Client: My target is a bacterial SRPBCC family protein: MRIRRRVSIEAAPETVWDVITDLRRASEWAPGFDDYPFISPDWPQQGSKATWRYHAGPLSFDFDLTITESLRGEALQITNRSLFGQGLEVYSFTNSGGITTVWYDGSDQPNEARLIEMMDRTMAGLKTYCERRAKEGSA

My starting binder is a nanobody: QVQLQESGGGLVQPGGSLRLSCAASGFVSSIRLVRWYRQAPGEEREFVAFIYWDDGETNYADSVKGRFTISRDNGKNTLYLQMNSLKPEDTAVYFCVAPHGDDPPSWGQGTQVTVSS

The predicted pose of the binder on its target:
Amino acid sequence: MRIRRRVSIEAAPETVWDVITDLRRASEWAPGFDDYPFISPDWPQQGSKATWRYHAGPLSFDFDLTITESLRGEALQITNRSLFGQGLEVYSFTNSGGITTVWYDGSDQPNEARLIEMMDRTMAGLKTYCERRAKEGSA
Amino acid sequence: QVQLQESGGGLVQPGGSLRLSCAASGFVSSIRLVRWYRQAPGEEREFVAFIYWDDGETNYADSVKGRFTISRDNGKNTLYLQMNSLKPEDTAVYFCVAPHGDDPPSWGQGTQVTVSS
């Protein structure tokens, strides 16, 4: 299915991009994104790979991720592959007056209610987390 | 399998106008959105604008808002970037790119825009 979302965040676009791509800390703002069996050393450069292990009760499903475009603070493109098929996730970052808008466009995403709900929680968590860091992070 | 080709660049005076073209060929049905970037010598690429291919929603960098407009020619699989009120800082090579399938976007040669008095 196609999923399109956007969120406005009072933080610099590079900060938001860095939060999205720091998989080792993803669970701090995105519950359920806490199991990455593999993250290549060059992540998040173009061509780099990771595996996300999704837990649905007693079942688990691996999503193999490849970054196909990586422009810090501007663009991020990821293909995902799993038992649900292959999808494309496109992030665009725009900034106006200190507010970054993240434009997400996911094509061929799994039509699974749990995963869609996780996406919505993830977008909300991203906003809260980045705005908190921006306020604290004169550091 | 999608190819995007830029054209329409040139030399123009400050305050002038120019219209760039981004012509799509190949599997154009796979295009989801198109982004415009620009790159000045010795600089990193800079986002300029994007358009969603299906519904035409657009967004622009603050530096070009109100001066640049994307439009689409539905019959020719071509996008235009209308650039008005051009400034010397708009001098750059301009690129259009589109995410599609599982391939990385390919960058063309771009089209040179030079704004000088």
């Amino acid at each position: 299915m196609r999923i399109r979302r956007r969120v406005s965040i009072e933080a610099a676009p590079e900060t938001v991009w860095d939060v999205i791509t720091d998989l080792r800390r993803a669970s701090e703002w995105a519950p359920g994104f806490d199991d990455y069996p593999f993250i290549s050393p060059d992540w998040p450069q173009q061509g780099s790979k990771a595996t996300w292990r999704y837990h649905a009760g007693p079942l688990s499903f691996d999503f193999d991720l490849t970054i196909t475009e990586s422009l810090r603070g501007e663009a991020l493109q990821i293909t995902n592959r799993s038992l649900f098929g292959q999808g494309l996730e496109v992030y665009s970052f725009t900034n106006s007056g200190g507010i970054t808008t993240v434009w997400y466009d996911g094509s061929d995403q799994p039509n699974e209610a749990r995963l869609i709900e996780m996406m919505d929680r993830t977008m909300a968590g991203l906003k809260t987390y980045c705005e908190r860091r921006a306020k604290e992070g004169s550091a | 399998q999608v190819q995007l080709q830029e054209s329409g660049g040139g030399l123009v005076q400050p305050g002038g106008s120019l219209r760039l073209s981004c012509a799509a060929s190949g599997f154009v049905s796979s295009i989801r959105l198109v982004r415009w970037y620009r790159q000045a010598p010795g600089e990193e690429r800079e986002f300029v604008a994007f358009i969603y291919w299906d519904d035409g929603e657009t967004n622009y960098a603050d530096s070009v808002k109100g001066r640049f407009t994307i439009s689409r020619d539905n019959g020719k699989n071509t996008l235009y970037l209308q650039m008005n009120s051009l400034k010397p800082e708009d001098t750059a090579v301009y690129f259009c790119v589109a995410p599609h399938g599982d391939d990385p976007p390919s960058w063309g040669q771009g089209t040179q825009v030079t704004v000088s008095s």

Where does it sit?

Consultant: Every structure and outcome here is a computed prediction, not a measurement. The nanobody, numbered sequentially along its chain, lies across the target's strands. Its CDR2 sets Phe50 and Tyr52 against target Trp103, while its Asp54, Asp55 and Glu57 pair with a basic patch formed by target Arg2, Arg4 and Arg6. In CDR1, Arg35 forms a salt bridge with target Glu69, and CDR3 reaches target Gln77, Thr79, Gln86 and Val90.

Client: For the first round, characterise the effect of the binder change G101K.

Consultant: Unfavourable: predicted binding suffers. Gly101 in CDR3 only grazes target Thr79 and Leu88. Lysine adds a salt bridge to target Asp108 and a hydrogen bond to the backbone of target Gln86, while binder Asp102 loses its packing on target Thr79. The new contacts don't explain the decline; perhaps the loop needs glycine's flexibility. The starting design remains the parent, the best so far, on which the next change is made.

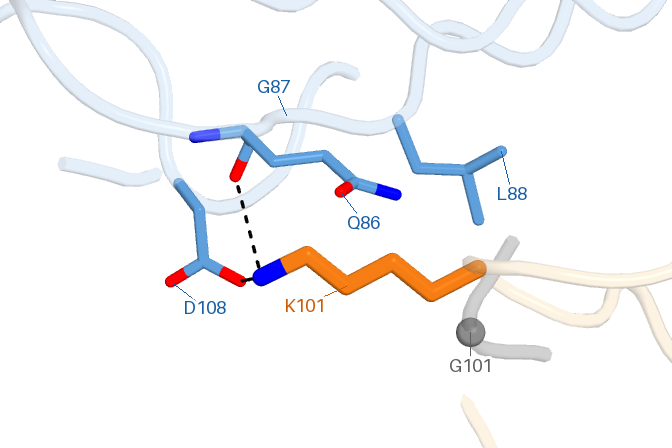
G101K, with the old residue in gray, the new one in orange, and target Gln86, Gly87, Leu88 and Asp108 in blue. Each close-up shows one of several predicted models, with close polar atoms joined by dashes; the discussion ignores those that don't recur across predictions.

Client: I only have budget for variants that improve binding. Does P99Q qualify?

Consultant: It doesn't; predicted binding goes down. Pro99 in CDR3 rests against target Val90. With glutamine, the binder can't be placed reliably, so there are no new contacts to explain the result.

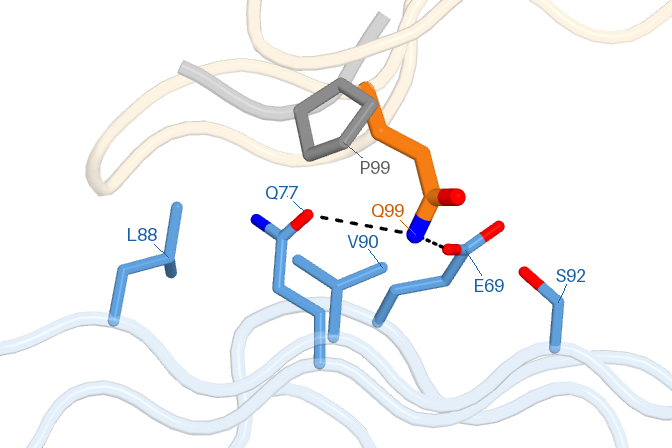
P99Q, with target Glu69, Gln77, Leu88, Val90 and Ser92.

Client: Should I worry about R35Y, or welcome it?

Consultant: Worry: binding is predicted to worsen sharply. Besides pairing with target Glu69, binder Arg35 hydrogen bonds to target Ser92 and the backbone of target Tyr91. The variant has no trustworthy pose, but a neutral, rigid ring probably cannot replace that long, charged side chain.

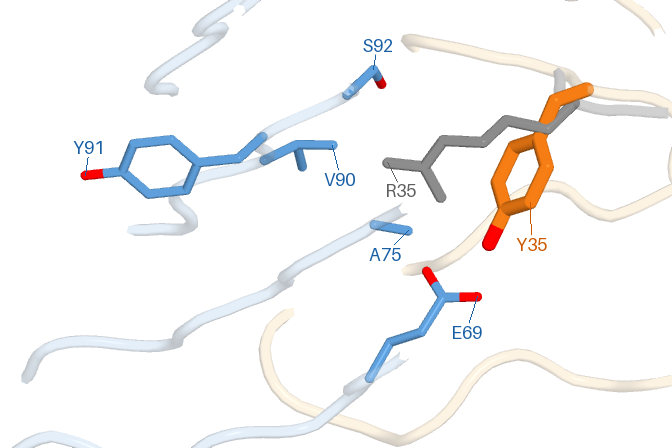
R35Y laid onto the parent's pose, with target Glu69, Tyr91 and Ser92.

Client: Is the effect of L33Q on affinity positive, negative, or null?

Consultant: Strongly negative, in the prediction. Leu33 in CDR1 only brushes target Val90, Ser92 and Asp105, and the variant's placement is uncertain. Such light contact doesn't account for so large a loss, though the leucine may help shape its loop.

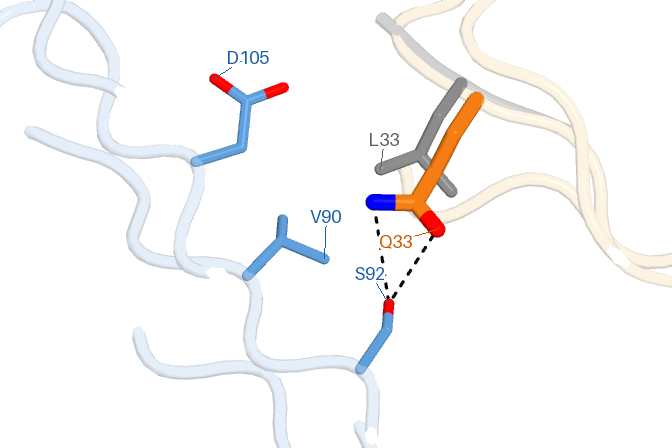
L33Q, with target Val90, Ser92 and Asp105.

Client: How would you characterise N59V?

Consultant: Favourable: predicted binding improves, and this becomes the parent. Asn59 in CDR2 hydrogen bonds to target Thr94 and lies against both it and target Trp103. Valine keeps only the tryptophan contact, while binder Tyr52 loses its own contact with that ring. A small nonpolar group may suit the tryptophan well enough to outweigh the lost hydrogen bond.

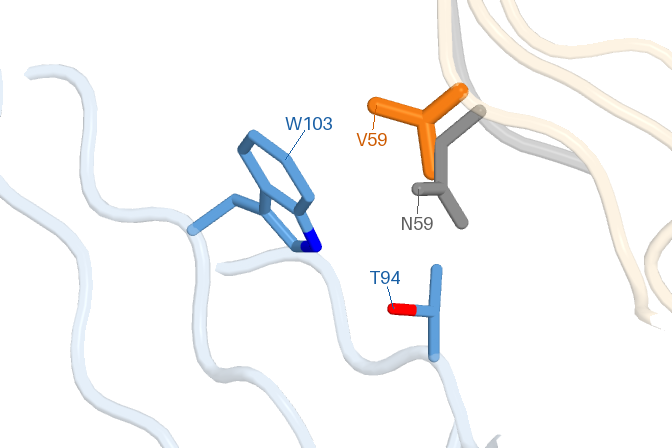
N59V, with target Thr94 and Trp103.

Client: Does F50E earn a place in my budget?

Consultant: It doesn't; computed binding falls steeply. In the parent, binder Phe50 covers target Ser92 and Trp103. Glutamate yields no dependable pose. It likely gives up aromatic packing and puts a charge where shedding water is costly.

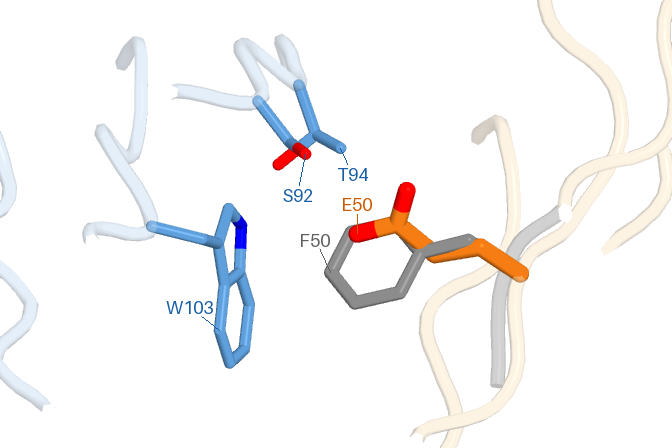
F50E laid onto the parent's pose, with target Ser92, Thr94 and Trp103.

Client: This round repeats P99Q, now alongside Val59. Should I be worried or hopeful?

Consultant: Worried: binding is again predicted to worsen. This time there is a pose, in which binder Gln99 trades proline's contact with target Val90 for packing and a hydrogen bond with target Glu69. That apparently doesn't pay for fitting a longer side chain here.

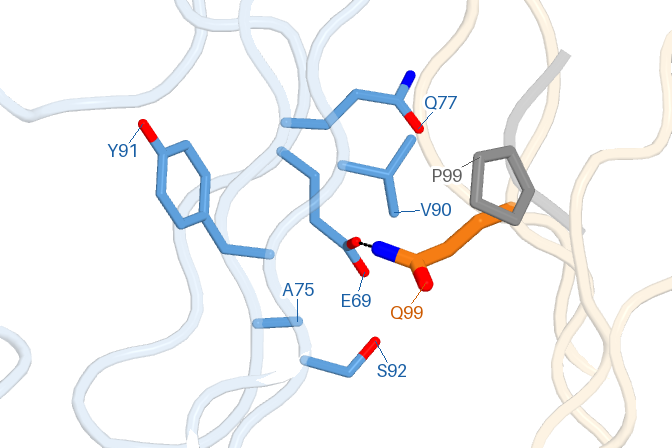
P99Q, with target Glu69, Gln77, Val90 and Ser92.

Client: Taken together, are S29G and D102Y positive, negative, or null for affinity?

Consultant: Positive, as modelled, and both join the parent. Position 29 in CDR1 has no lasting target contact as either serine or glycine. In CDR3, Asp102 offers just a hydrogen bond to target Gln86. Tyrosine spreads over target Thr79, Gln86, Gly87 and Leu88, hydrogen bonding to the Gln86 backbone and to target Asp108. Binder Arg32 also gains a salt bridge to that aspartate.

Replacing a negative charge near an acidic residue with a broad ring is a plausible cause, but the changes arrive together, so neither can take the credit alone.

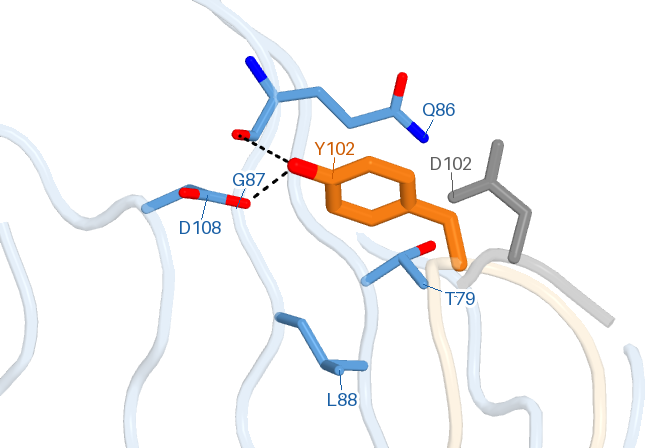
D102Y, with target Thr79, Gln86, Gly87, Leu88 and Asp108.

Client: Characterise the effect of D55F with Y102L.

Consultant: Unfavourable: expected binding suffers. Binder Phe55 leans on target Arg4 but loses the aspartate's salt bridge to it. Binder Leu102 covers the same residues as tyrosine without its hydrogen bonds, and binder Arg32 loses hold of target Leu88 and Asp108. Both changes give up polar contacts, and either could be responsible.

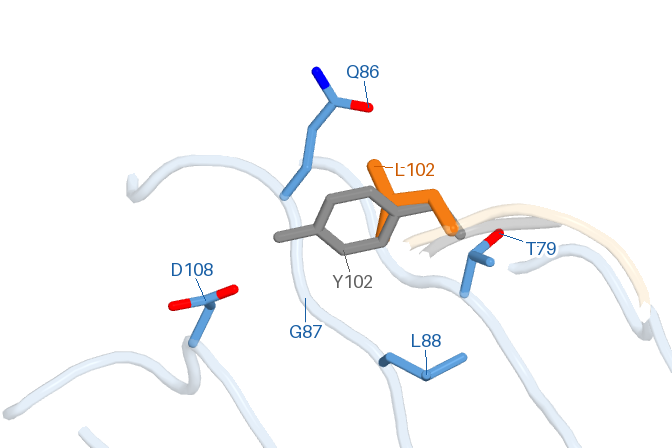
Y102L, with target Thr79, Gln86, Gly87, Leu88 and Asp108.

Client: Does Y52G qualify as an improvement?

Consultant: It doesn't; predicted binding drops a long way. Binder Tyr52 lies against target Arg4 and Asp105, whereas glycine holds on to nothing. The salt bridge from binder Asp54 to target Arg4 also goes, as does the hydrogen bond from binder Arg35 to target Ser92. The ring seems to support the surrounding interface as well as making its own contacts.

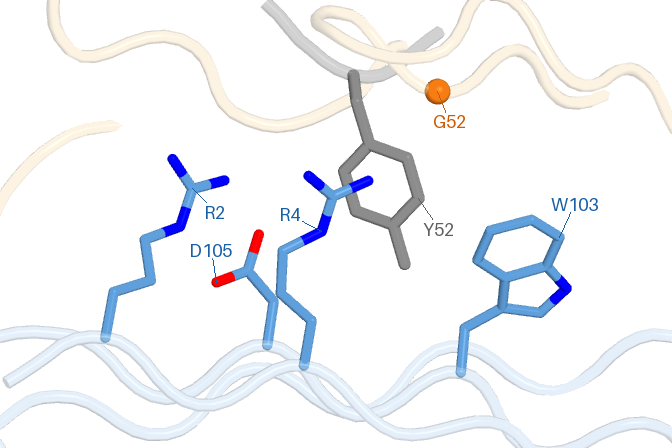
Y52G, with target Arg2, Arg4, Trp103 and Asp105.

Client: Is R32N cause for concern or for optimism?

Consultant: Concern: binding is predicted to weaken. Binder Arg32 touches target Leu88, hydrogen bonds to target Ser107 and pairs with target Asp108. Asparagine only skims that surface, perhaps because it is too short to reach properly.

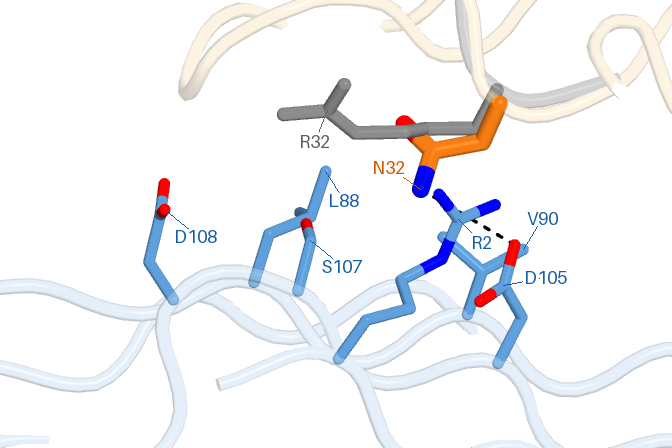
R32N, with target Arg2, Leu88, Ser107 and Asp108.

Client: Is the effect of V28T positive, negative, or null?

Consultant: Negative for predicted affinity. Neither valine nor threonine at this CDR1 position stays in contact with the target. Binder Arg35 loses its hydrogen bond to target Ser92, which could reflect a shift in the loop, but the contacts give no clear explanation.

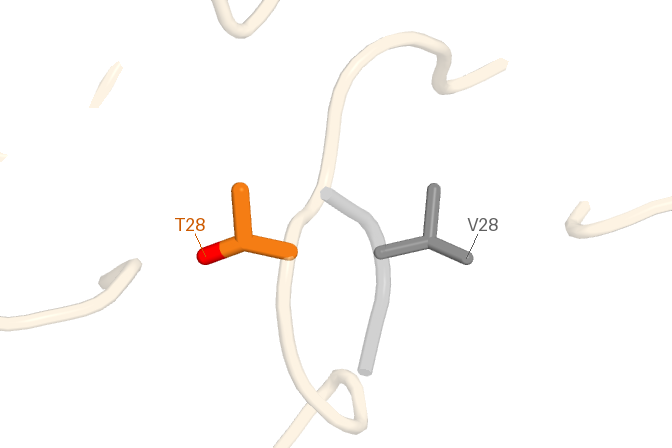
V28T, with the parent laid onto the new pose and no target residue near enough to draw.

Client: How would you describe the effect of Y52W?

Consultant: Unfavourable: modelled binding declines. Tryptophan keeps the tyrosine's contacts with target Arg4 and Asp105 and adds target Trp103, so lost contact isn't the reason. Taken with the glycine result, this suggests that tyrosine is close to the size and shape this spot accepts.

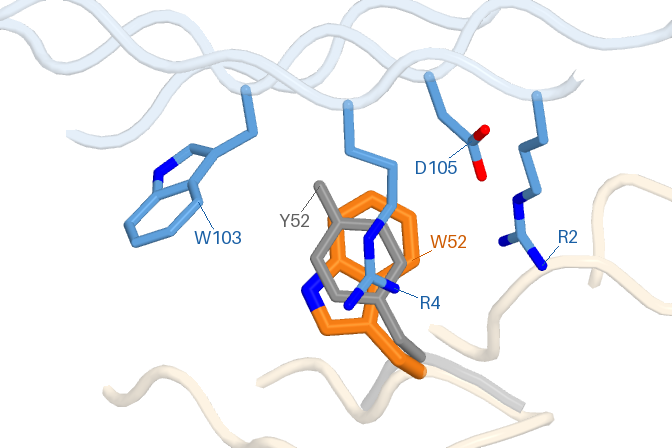
Y52W, with target Arg2, Arg4, Trp103 and Asp105.

Client: Would P99S qualify for my budget?

Consultant: It qualifies; predicted binding goes up, and it is carried into the parent. Serine exchanges proline's contact with target Val90 for a hydrogen bond to target Gln77, and binder Leu33 now settles against Val90. Some contacts elsewhere go, including the bond from binder Arg35 to target Ser92. Since glutamine also finds a hydrogen bond here yet fares worse, serine's small size probably matters along with its polarity.

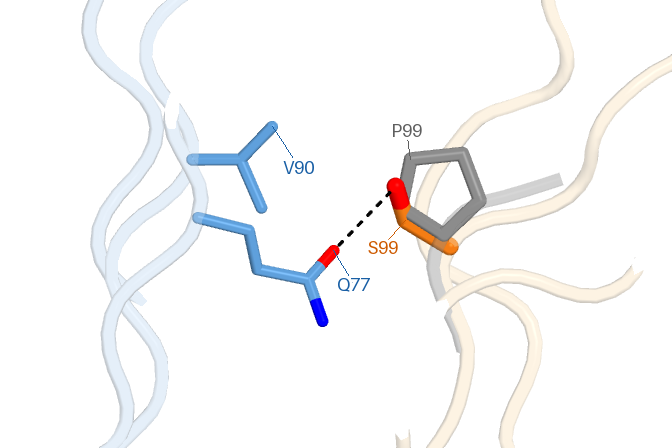
P99S, with target Gln77 and Val90.

Client: Should G101R together with P105Y worry me or encourage me?

Consultant: It should worry you: binding is predicted to be far weaker. Binder Gly101 scarcely meets target Leu88. Arginine there forms a salt bridge with target Asp108, but binder Arg32 loses its own. Binder Tyr105 keeps proline's contact with target Glu69 and drops target Gln77, while binder Tyr102 comes off target Thr79. Binder Arg35 regains hydrogen bonds, yet CDR3 may sit less well. The two changes can't be judged separately.

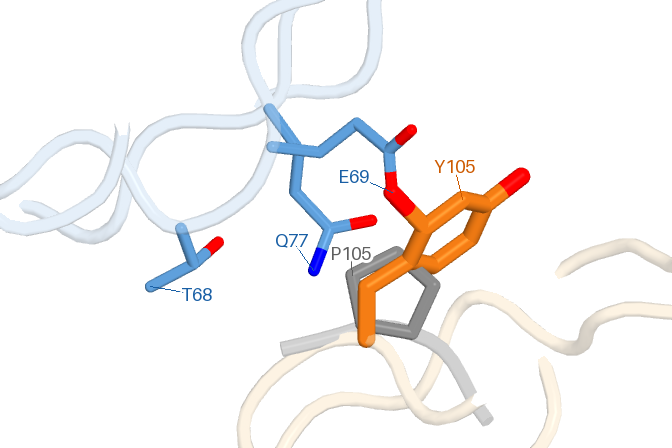
P105Y, with target Thr68, Glu69 and Gln77.

Client: And R32Q: positive, negative, or null?

Consultant: Null: predicted affinity is about the same, so the parent stays. Glutamine gives up the arginine's hydrogen bond to target Ser107 and salt bridge to target Asp108, and rests on target Leu88 instead. Given that the shorter asparagine fares worse, reach may count for more than charge here.

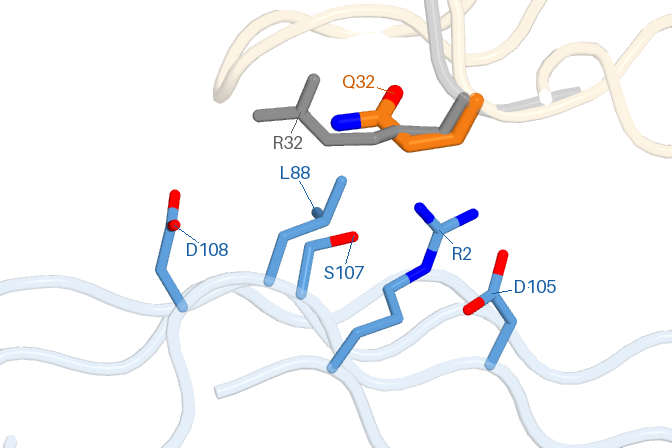
R32Q, with target Arg2, Leu88, Ser107 and Asp108.

Client: Which design comes out best overall?

Consultant: The one carrying S29G, N59V, P99S and D102Y. It is predicted to bind far better than the starting nanobody, with a confidently modelled interface. Its sequence is: QVQLQESGGGLVQPGGSLRLSCAASGFVGSIRLVRWYRQAPGEEREFVAFIYWDDGETVYADSVKGRFTISRDNGKNTLYLQMNSLKPEDTAVYFCVASHGYDPPSWGQGTQVTVSS

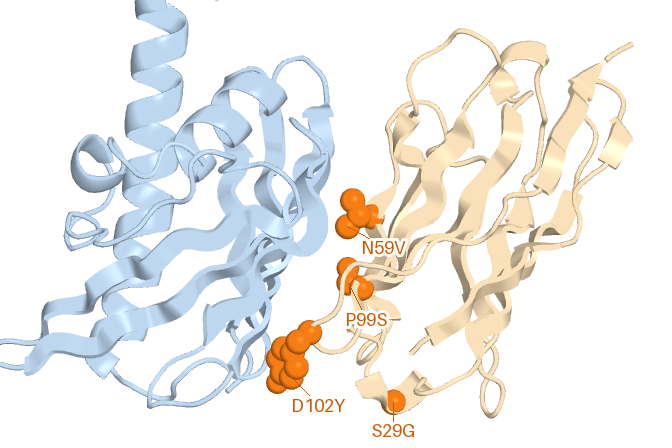
The final complex, with the target in pale blue, the binder in pale orange, and side chains that differ from the start as orange spheres.

Client: So what does this target want from a binder?

Consultant: In CDR2, the predictions favor nonpolar cover for target Trp103, from Phe50 and Val59, and a tyrosine at 52 against target Arg4 and Asp105. Acidic side chains at binder positions 54, 55 and 57 complement the target's arginine patch, though none is tested alone.

In CDR1, they favor Arg35 opposite target Glu69, Leu33 beside target Val90, and a long side chain at 32, either arginine or glutamine. In CDR3, they favor a small polar serine at 99, facing target Gln77. Binder Tyr102 appears to suit the surface around target Gln86 and Asp108 by both packing and hydrogen bonding, although its gain comes paired with S29G.

They disfavor charge at binder position 50, glycine or tryptophan at 52, tyrosine at 35, glutamine at 33 or 99, asparagine at 32 and threonine at 28. Binder Gly101 and Pro105 look best kept, with less direct evidence for the proline. An added contact is not enough by itself: several variants gain a salt bridge, a hydrogen bond or more packing and are still predicted to bind worse.